The target is an AtuA-like ferredoxin-fold domain-containing protein from a Caldilineaceae bacterium.

Target sequence: MKTNSSIILAEKAHCRFGDKGDTALFVLAPYDAADYDALAAVVTPSALREHFGGLSPAQITVTPCPQLGALVLVLRNSLGGGVTRSPALDLHGKTRSSYLLGMRVAWPTA

Starting binder: GFEEFAREFSFEEMEEKIRELIERLRRRLRRRGSPRARRRLRAVDNAERLLEEIVRVSGDDDDEDIKYILYVIYQYLLEILEEDEEDAQ

Here is the predicted structure of the unmutated complex.
């Protein structure tokens, strides 16, 4: 049985944030390619709903791209005022990335 | 990389390149018939689903954030093609 450590996603991964209207677009990849399977296992629609709050399953698409070592996340109708935390970080286009990367996950350990 | 790709191609041109690559991959992988080919066909189907989601969200917009996702889809499909080519050698 695997053991798990509670970690903040930023410890293992980085992402690029984009948007179109109220839809958030993330491309998420691990710093270490060997962590791809762990990353894909912990970044689930259920975990995203817990972290972002107020999202239905229909709003979330997680597309694994294992040959590329990335996950593409589409969160439709998610950018209403409840998820924006810091206007200063929006100046650099990173506020939403920082929010995703602040997600706490049960990271599998070897 | 992405900057060069985005300067060179519009949204519509990127979408066309992706769809052409999907069709090429499907023809190749269906001919193989192996368990690995079937797994890769599912990956191609996932890429198409993501493409359709992005097209629906964007509506043919030249937005850089949208084009980045198209670039990711295209790179993913190229990696699948490379895997298939390596298996054939």
């Amino acid at each position: 049985m695997k053991t798990n450590s509670s970690i903040i996603l930023a410890e293992k991964a980085h992402c690029r944030f984009g948007d179109k209207g109220d839809t958030a677009l993330f491309v998420l990849a691990p710093y270490d390619a060997a962590d791809y399977d762990a990353l894909a296992a912990v970044v689930t629609p259920s975990a995203l709903r817990e972290h972002f709050g107020g999202l239905s399953p229909a709003q979330i698409t997680v597309t694994p791209c294992p040959q590329l070592g990335a996950l593409v996340l589409v969160l439709r109708n998610s950018l209403g005022g409840g998820v924006t935390r810091s206007p200063a970080l929006d100046l650099h286009g990173k506020t939403r990335s920082s929010y995703l990367l602040g997600m706490r996950v049960a990271w599998p350990t070897a | 990389g992405f900057e060069e790709f985005a300067r060179e191609f519009s949204f519509e041109e990127m979408e066309e390149k992706i769809r052409e690559l999907i069709e090429r991959l499907r023809r190749r992988l269906r001919r193989r018939g192996s368990p690995r080919a079937r797994r890769r066909l599912r990956a191609v189907d996932n890429a198409e689903r993501l493409l359709e989601e992005i097209v629906r969200v964007s509506g043919d917009d030249d937005d850089e954030d949208i084009k980045y996702i198209l670039y990711v889809i295209y790179q993913y499909l190229l990696e699948i093609l490379e895997e298939d080519e390596e298996d054939a050698q």

All structures and effects described here are a structural model's predictions, plausible but not verified by experiment.

## Variant 1

Q75M+Y76F is predicted to bind much more weakly than the starting design, our first baseline. In the binder's fourth helix, Gln75 rests against target Leu68, while Tyr76 lies along the target's Cys65, Pro66, Gln67 and Leu68. Both mutations remove polar groups, and the variant cannot be placed reliably on the target. This loop may need a polar partner, but neither mutation can be blamed individually.

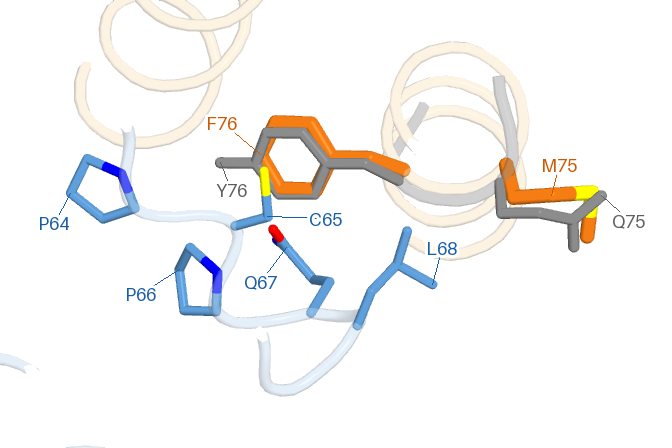
Y76F and Q75M beside target Pro64 to Leu68, with old side chains in gray, new ones in orange and target residues in blue. Only one of the repeated predictions is pictured each time, with dashes for its possible hydrogen bonds; the text counts only contacts that most of the models share.

## Variant 2

D84V is expected to hurt considerably. Position 84, in helix 4, has no lasting target contact as either aspartate or valine. Elsewhere, binder Ile66 leaves target Lys20, Ile69 leaves target Val72, and Asp65 trades its hydrogen bond to the target's Asp19 backbone for a salt bridge with Arg16. Binder Ser58 also meets Lys20. The contacts do not explain how this distant mutation causes the shift.

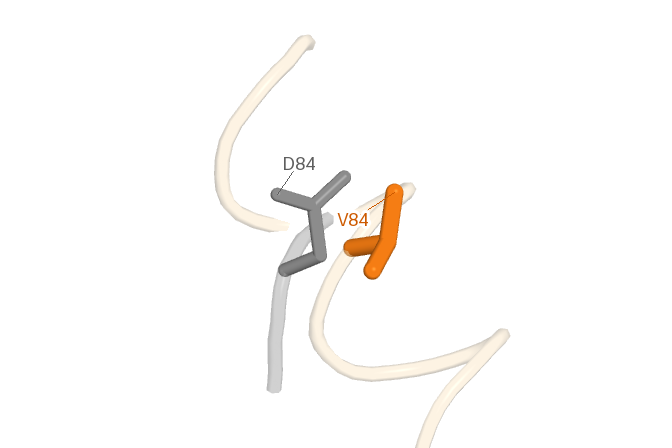
D84V, with no target residue near enough to be drawn.

## Variant 3

With I69V, the design is predicted to bind more tightly. Ile69, in helix 4, touches Leu25 and Val72 on the target's strands, whereas the smaller valine keeps only Leu25. A lost contact does not itself explain a gain, but removing one carbon may let the helix settle more comfortably while staying hydrophobic. This variant becomes the baseline.

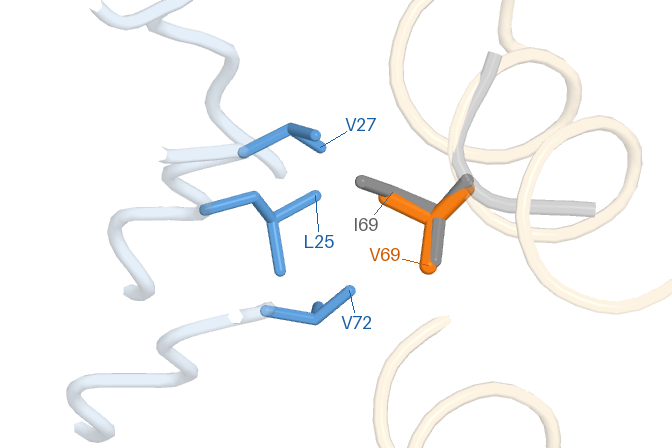
I69V with target Leu25, Val27 and Val72.

## Variant 4

A43V+E83L is expected to hurt badly. Ala43, in helix 3, makes no consistent target contact, while Glu83, in helix 4, hydrogen-bonds to target Gln67. Leucine cannot form that bond, and valine suits a helix less well than alanine. Either could matter, but the modelled complex is too uncertain to tell.

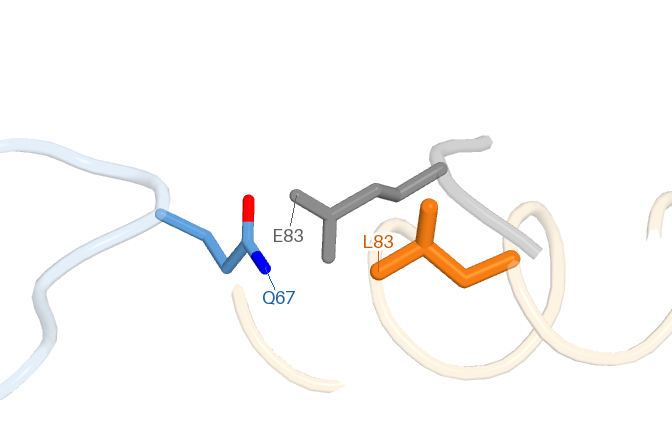
E83L beside target Gln67.

## Variant 5

L50V+E53I+D60H+D65S is predicted to bind far more weakly, and no dependable binding arrangement emerges. In helix 3 of the baseline, Leu50 sits against target Thr63 and Val72, and Glu53 touches Val74 and forms a salt bridge with Arg76. Valine shortens the first side chain and isoleucine removes the second's charge.

Binder Asp60 is a loop residue without a regular partner. Asp65, in helix 4, touches target Gly18 and hydrogen-bonds to the Asp19 backbone, despite lying near Asp19's negative charge. Any relief that serine offers from this repulsion appears to be outweighed.

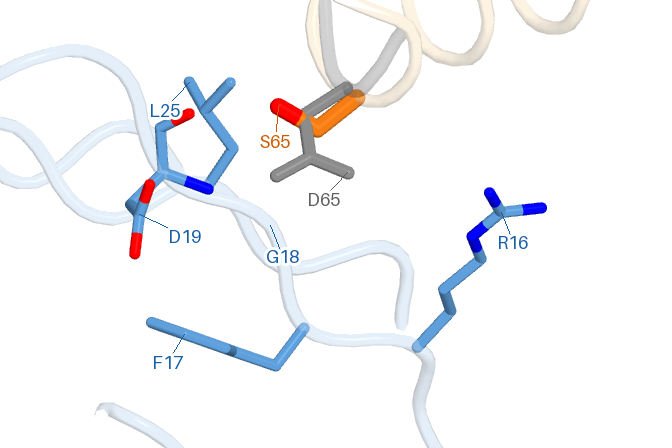
D65S with target Arg16 to Asp19 and Leu25, the variant superimposed on the baseline's pose.

## Variant 6

A large loss of affinity is predicted for L50F+E64L+I66L+E83A, whose position on the target is unresolved. Phenylalanine may be too bulky where Leu50 meets target Thr63 and Val72. In helix 4, Glu64 only grazes target Arg16, Ile66 leans on Lys20, and Glu83 makes a hydrogen bond to Gln67 that alanine cannot reproduce. The four effects cannot be separated.

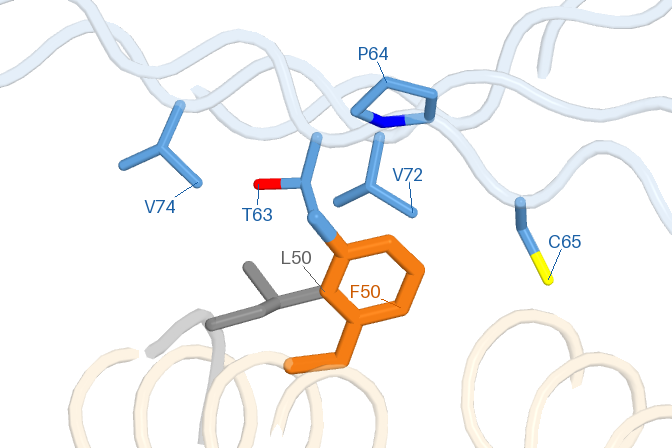
L50F among target Thr63, Pro64, Cys65, Val72 and Val74.

## Variant 7

E53R+I54L+D65E+I66L is expected to hurt severely. Arginine at binder position 53 replaces the salt-bridge partner of target Arg76 with another positive charge, a plausible source of trouble. The other mutations are conservative: they reshape Ile54, which brushes target Leu25 and Val74, lengthen Asp65 beside target Gly18 and Asp19, and alter the branching of Ile66 against Lys20. The new contacts cannot be modelled with confidence.

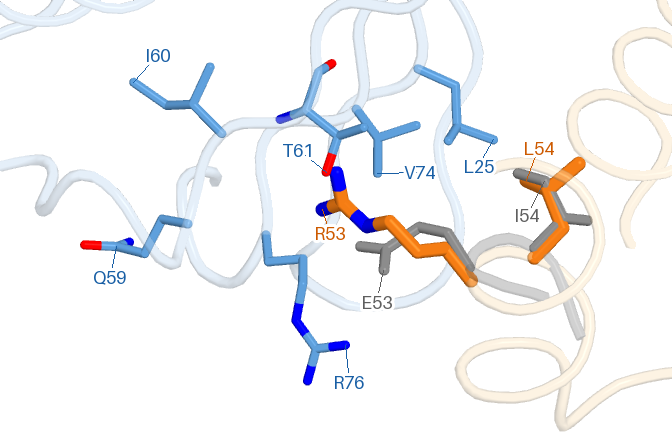
E53R and I54L near target Leu25, Thr61, Val74 and Arg76, the variant overlaid on the baseline's pose.

## Variant 8

The pair I66M+I80F is predicted to bind much more weakly. Both isoleucines lie in helix 4, with Ile66 against target Lys20 and Ile80 near Gln67. The replacements stay hydrophobic but are longer or bulkier, so shape may be the problem. With no trustworthy model of this complex, that remains a guess.

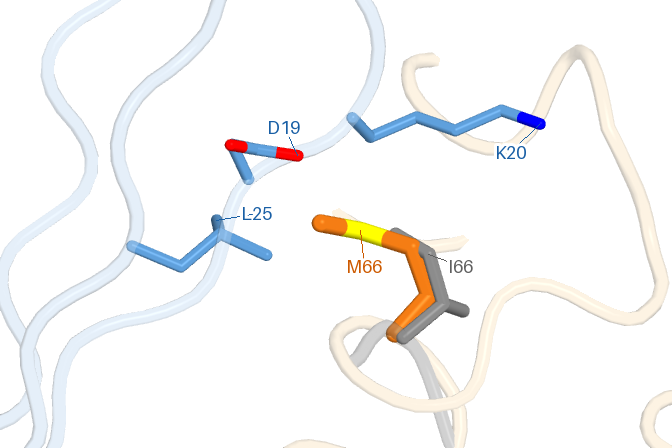
I66M with target Asp19, Lys20 and Leu25, the variant placed on the baseline's pose.

## Variant 9

D60I+D63W+E79L+E83K is expected to hurt greatly and yields no convincing docked structure. It removes two acids from the binder loop beside target Lys20, which Asp63 touches. It also replaces Glu79 and Glu83, both in contact with target Gln67. Reducing the negative charge near a lysine could be costly, though no single mutation is isolated.

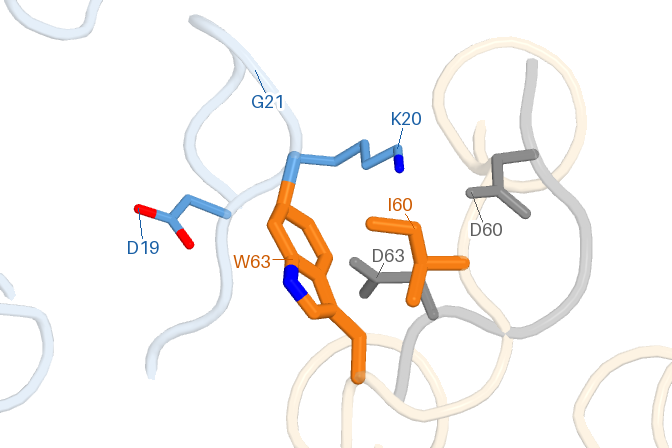
D63W and D60I near target Asp19, Lys20 and Gly21.

## Variant 10

A43E+Y76E is expected to help. Where Ala43 had no stable partner, Glu43 reaches from helix 3 to touch target Pro66 and hydrogen-bond to Gln67. Tyr76 covered target Cys65 through Leu68 and hydrogen-bonded to Gln67. Glu76 gives up Pro66 but keeps the other three neighbors, and bonds to the backbone of both Gln67 and Leu68.

A carboxylate is a good acceptor for backbone NH groups, which may explain its fit to this loop. Binder Glu83 loses its bond to Gln67, yet the pair comes out ahead and joins the baseline.

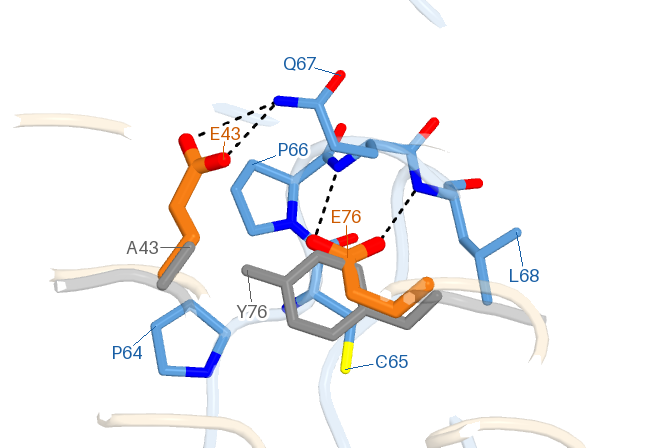
Y76E and A43E along target Pro64 to Leu68.

## Variant 11

V57L+S58G+I66L+E79L is predicted to bind more tightly. At the end of helix 3, Leu57 keeps valine's contacts with target Lys20 and Thr23 but drops Arg76. Ser58 scarcely reached Lys20, whereas Gly58 hydrogen-bonds to it through its own backbone, perhaps helped by glycine's flexibility. Leu66 stays against Lys20, and Leu79 adds a hydrophobic contact with target Leu68 while retaining Gln67.

Nearby, binder Asp63 takes over the Lys20 salt bridge from Asp61, Glu53 gains a hydrogen bond to target Thr61, and Glu76 no longer rests against Leu68. I66L and E79L both appeared in unfavorable combinations earlier, so a combination's result says little about each member. All four mutations enter the baseline.

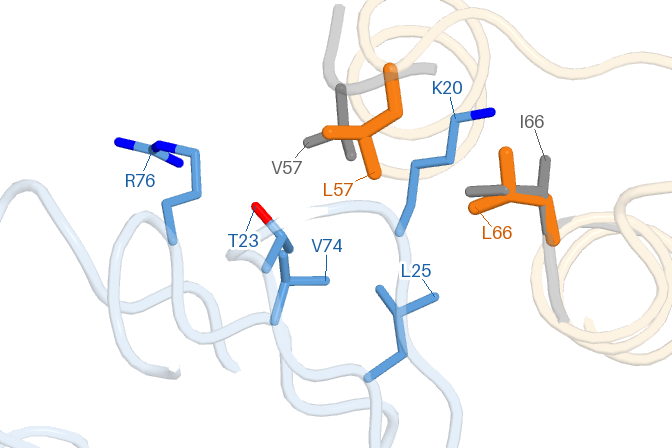
V57L and I66L with target Lys20, Thr23, Leu25, Val74 and Arg76.

## Variant 12

L66V is expected to make little difference. Valine touches target Lys20 just as leucine does, suggesting that either aliphatic side chain can support the lysine's hydrocarbon stem. The baseline keeps Leu66.

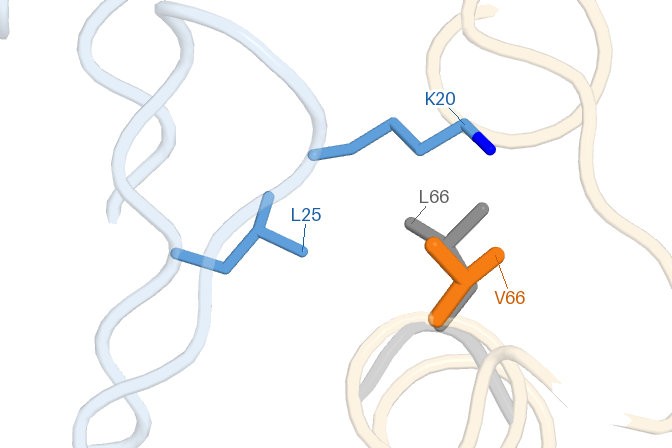
L66V beside target Lys20 and Leu25.

## Variant 13

V72P is predicted to bind more weakly. The binder's Val72 sits within helix 4, touching target Val27 and Leu68. Proline keeps only Val27, and binder Asp63 also stops lying against target Lys20. Proline lacks the backbone NH needed for helical hydrogen bonding, so it probably distorts the helix as well as reducing hydrophobic contact.

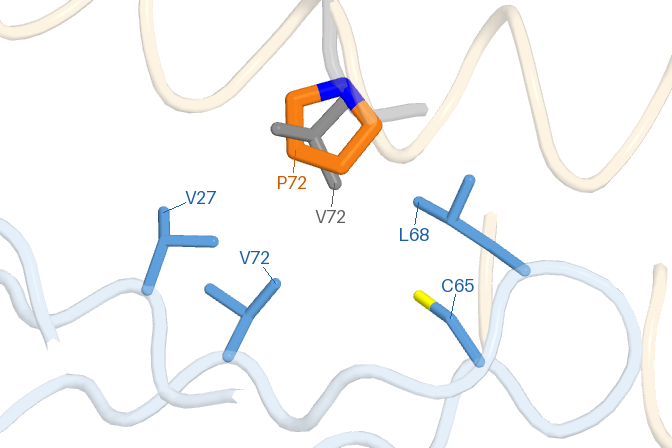
V72P with the target's Val27, Cys65, Leu68 and Val72.

## Variant 14

Predicted binding is essentially unchanged by S34T+E43N+N46D+E76Q. Loop position 34 stays out of the interface. Asn43 still hydrogen-bonds to target Gln67 but loses Pro66, while Asp46, in helix 3, settles against Pro64, which asparagine only skimmed. Gln76 preserves both backbone bonds to the target loop and adds another bond to Gln67, and binder Ile80 and Glu83 also engage Gln67.

Hydrogen bonding may therefore matter more than charge at 43 and 76, although gains and losses could be cancelling. The baseline stays.

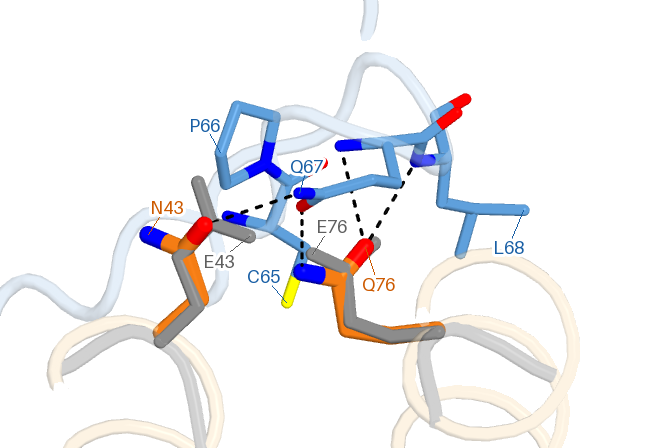
E76Q and E43N beside target Cys65 to Leu68.

## Variant 15

L57K+L66F+V72A+E83R is expected to hurt substantially. Lys57 keeps target Thr23 but loses Lys20 and brings a positive charge near Arg76. Ala72 loses target Val27 and hardly reaches Leu68, while Arg83 gives up glutamate's faint contact with Gln67. Binder Glu53 now lies against Arg76 but loses its Thr61 bond, and Leu79 leaves Leu68.

Phe66 extends from Lys20 to target Asp19 and Leu25, but this does not rescue the variant. Repulsion and thinner hydrophobic packing are the likely costs.

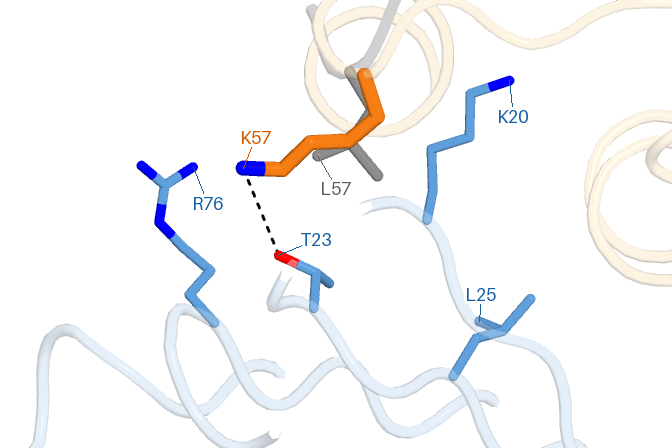
L57K with target Lys20, Thr23, Leu25 and Arg76.

## Variant 16

On its own, E83R is predicted to bind about as tightly as the baseline, which is retained. Both glutamate and arginine make only glancing contact with target Gln67. Since reversing this charge has so little effect, the previous variant's loss probably came from its other mutations.

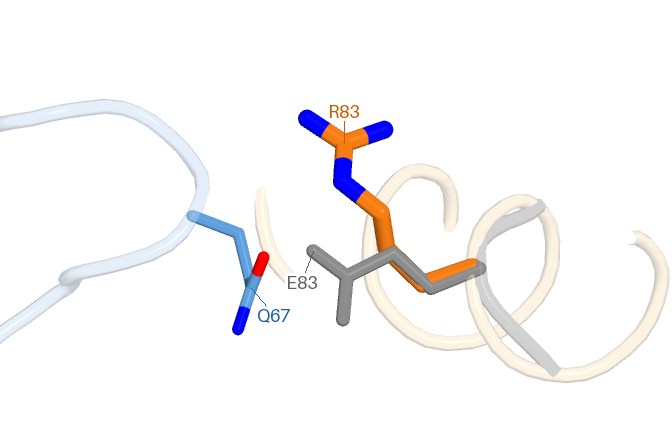
E83R near target Gln67.

## Variant 17

E43L+V72F+L79N+E83N is expected to hurt. Leu43 keeps target Pro66 but cannot hydrogen-bond to Gln67, and Asn79 keeps Gln67 but loses Leu68. Phe72 extends beyond Val27 and Leu68 to the target's Cys65, Ala70 and Val72. Asn83 gains a bond to Gln67, and binder Glu76 and Ile80 pick up Leu68 and Gln67, respectively.

Broader contact does not ensure a better fit: the ring may crowd the site, or the losses at 43 and 79 may dominate.

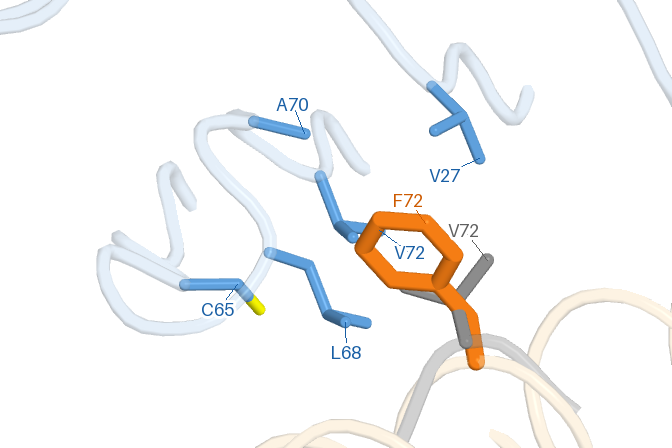
V72F among the target's Val27, Cys65, Leu68, Ala70 and Val72.

## What the predictions favor

The best design is variant 11, which carries A43E+V57L+S58G+I66L+I69V+Y76E+E79L. It is predicted to bind far more tightly than the starting binder, with a confidently modelled interface.

Final binder: GFEEFAREFSFEEMEEKIRELIERLRRRLRRRGSPRARRRLREVDNAERLLEEIVRLGGDDDDEDLKYVLYVIYQELLLILEEDEEDAQ

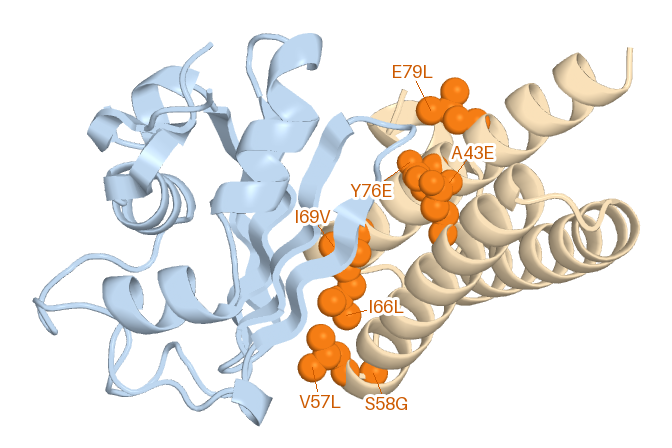
The whole final complex, with the target in pale blue, the binder in pale orange and side chains that differ from the start as orange spheres.

On the target's strands, the predictions favor moderately sized hydrophobic side chains: binder Leu50 against Thr63 and Val72, Val69 near Leu25, and Val72 against Val27 and Leu68. Of the retained mutations, only I69V was shown to be favorable in isolation. Binder Tyr68, never varied, covers target Arg16 and Val27.

At the target's Pro66 to Leu68 loop, they favor hydrogen-bonding side chains, with glutamate or asparagine at binder position 43 and glutamate or glutamine at 76. Binder Gln75 and Leu79 cover Leu68. Once these are in place, position 83 tolerates a charge reversal.

Around target Lys20 and Arg76, they favor acids backed by aliphatic packing. Binder Glu53 pairs with Arg76, and Asp63 with Lys20, which also meets Leu57, the Gly58 backbone and leucine or valine at 66. Binder Asp65 holds the target's Asp19 backbone.

The predictions argue against proline at binder position 72 and valine at 84, even though the latter lies outside the interface. More tentatively, since these appeared only in combinations, they disfavor positive charges at 53 or 57, and either shrinking the side chain or introducing an aromatic ring at 50 or 72.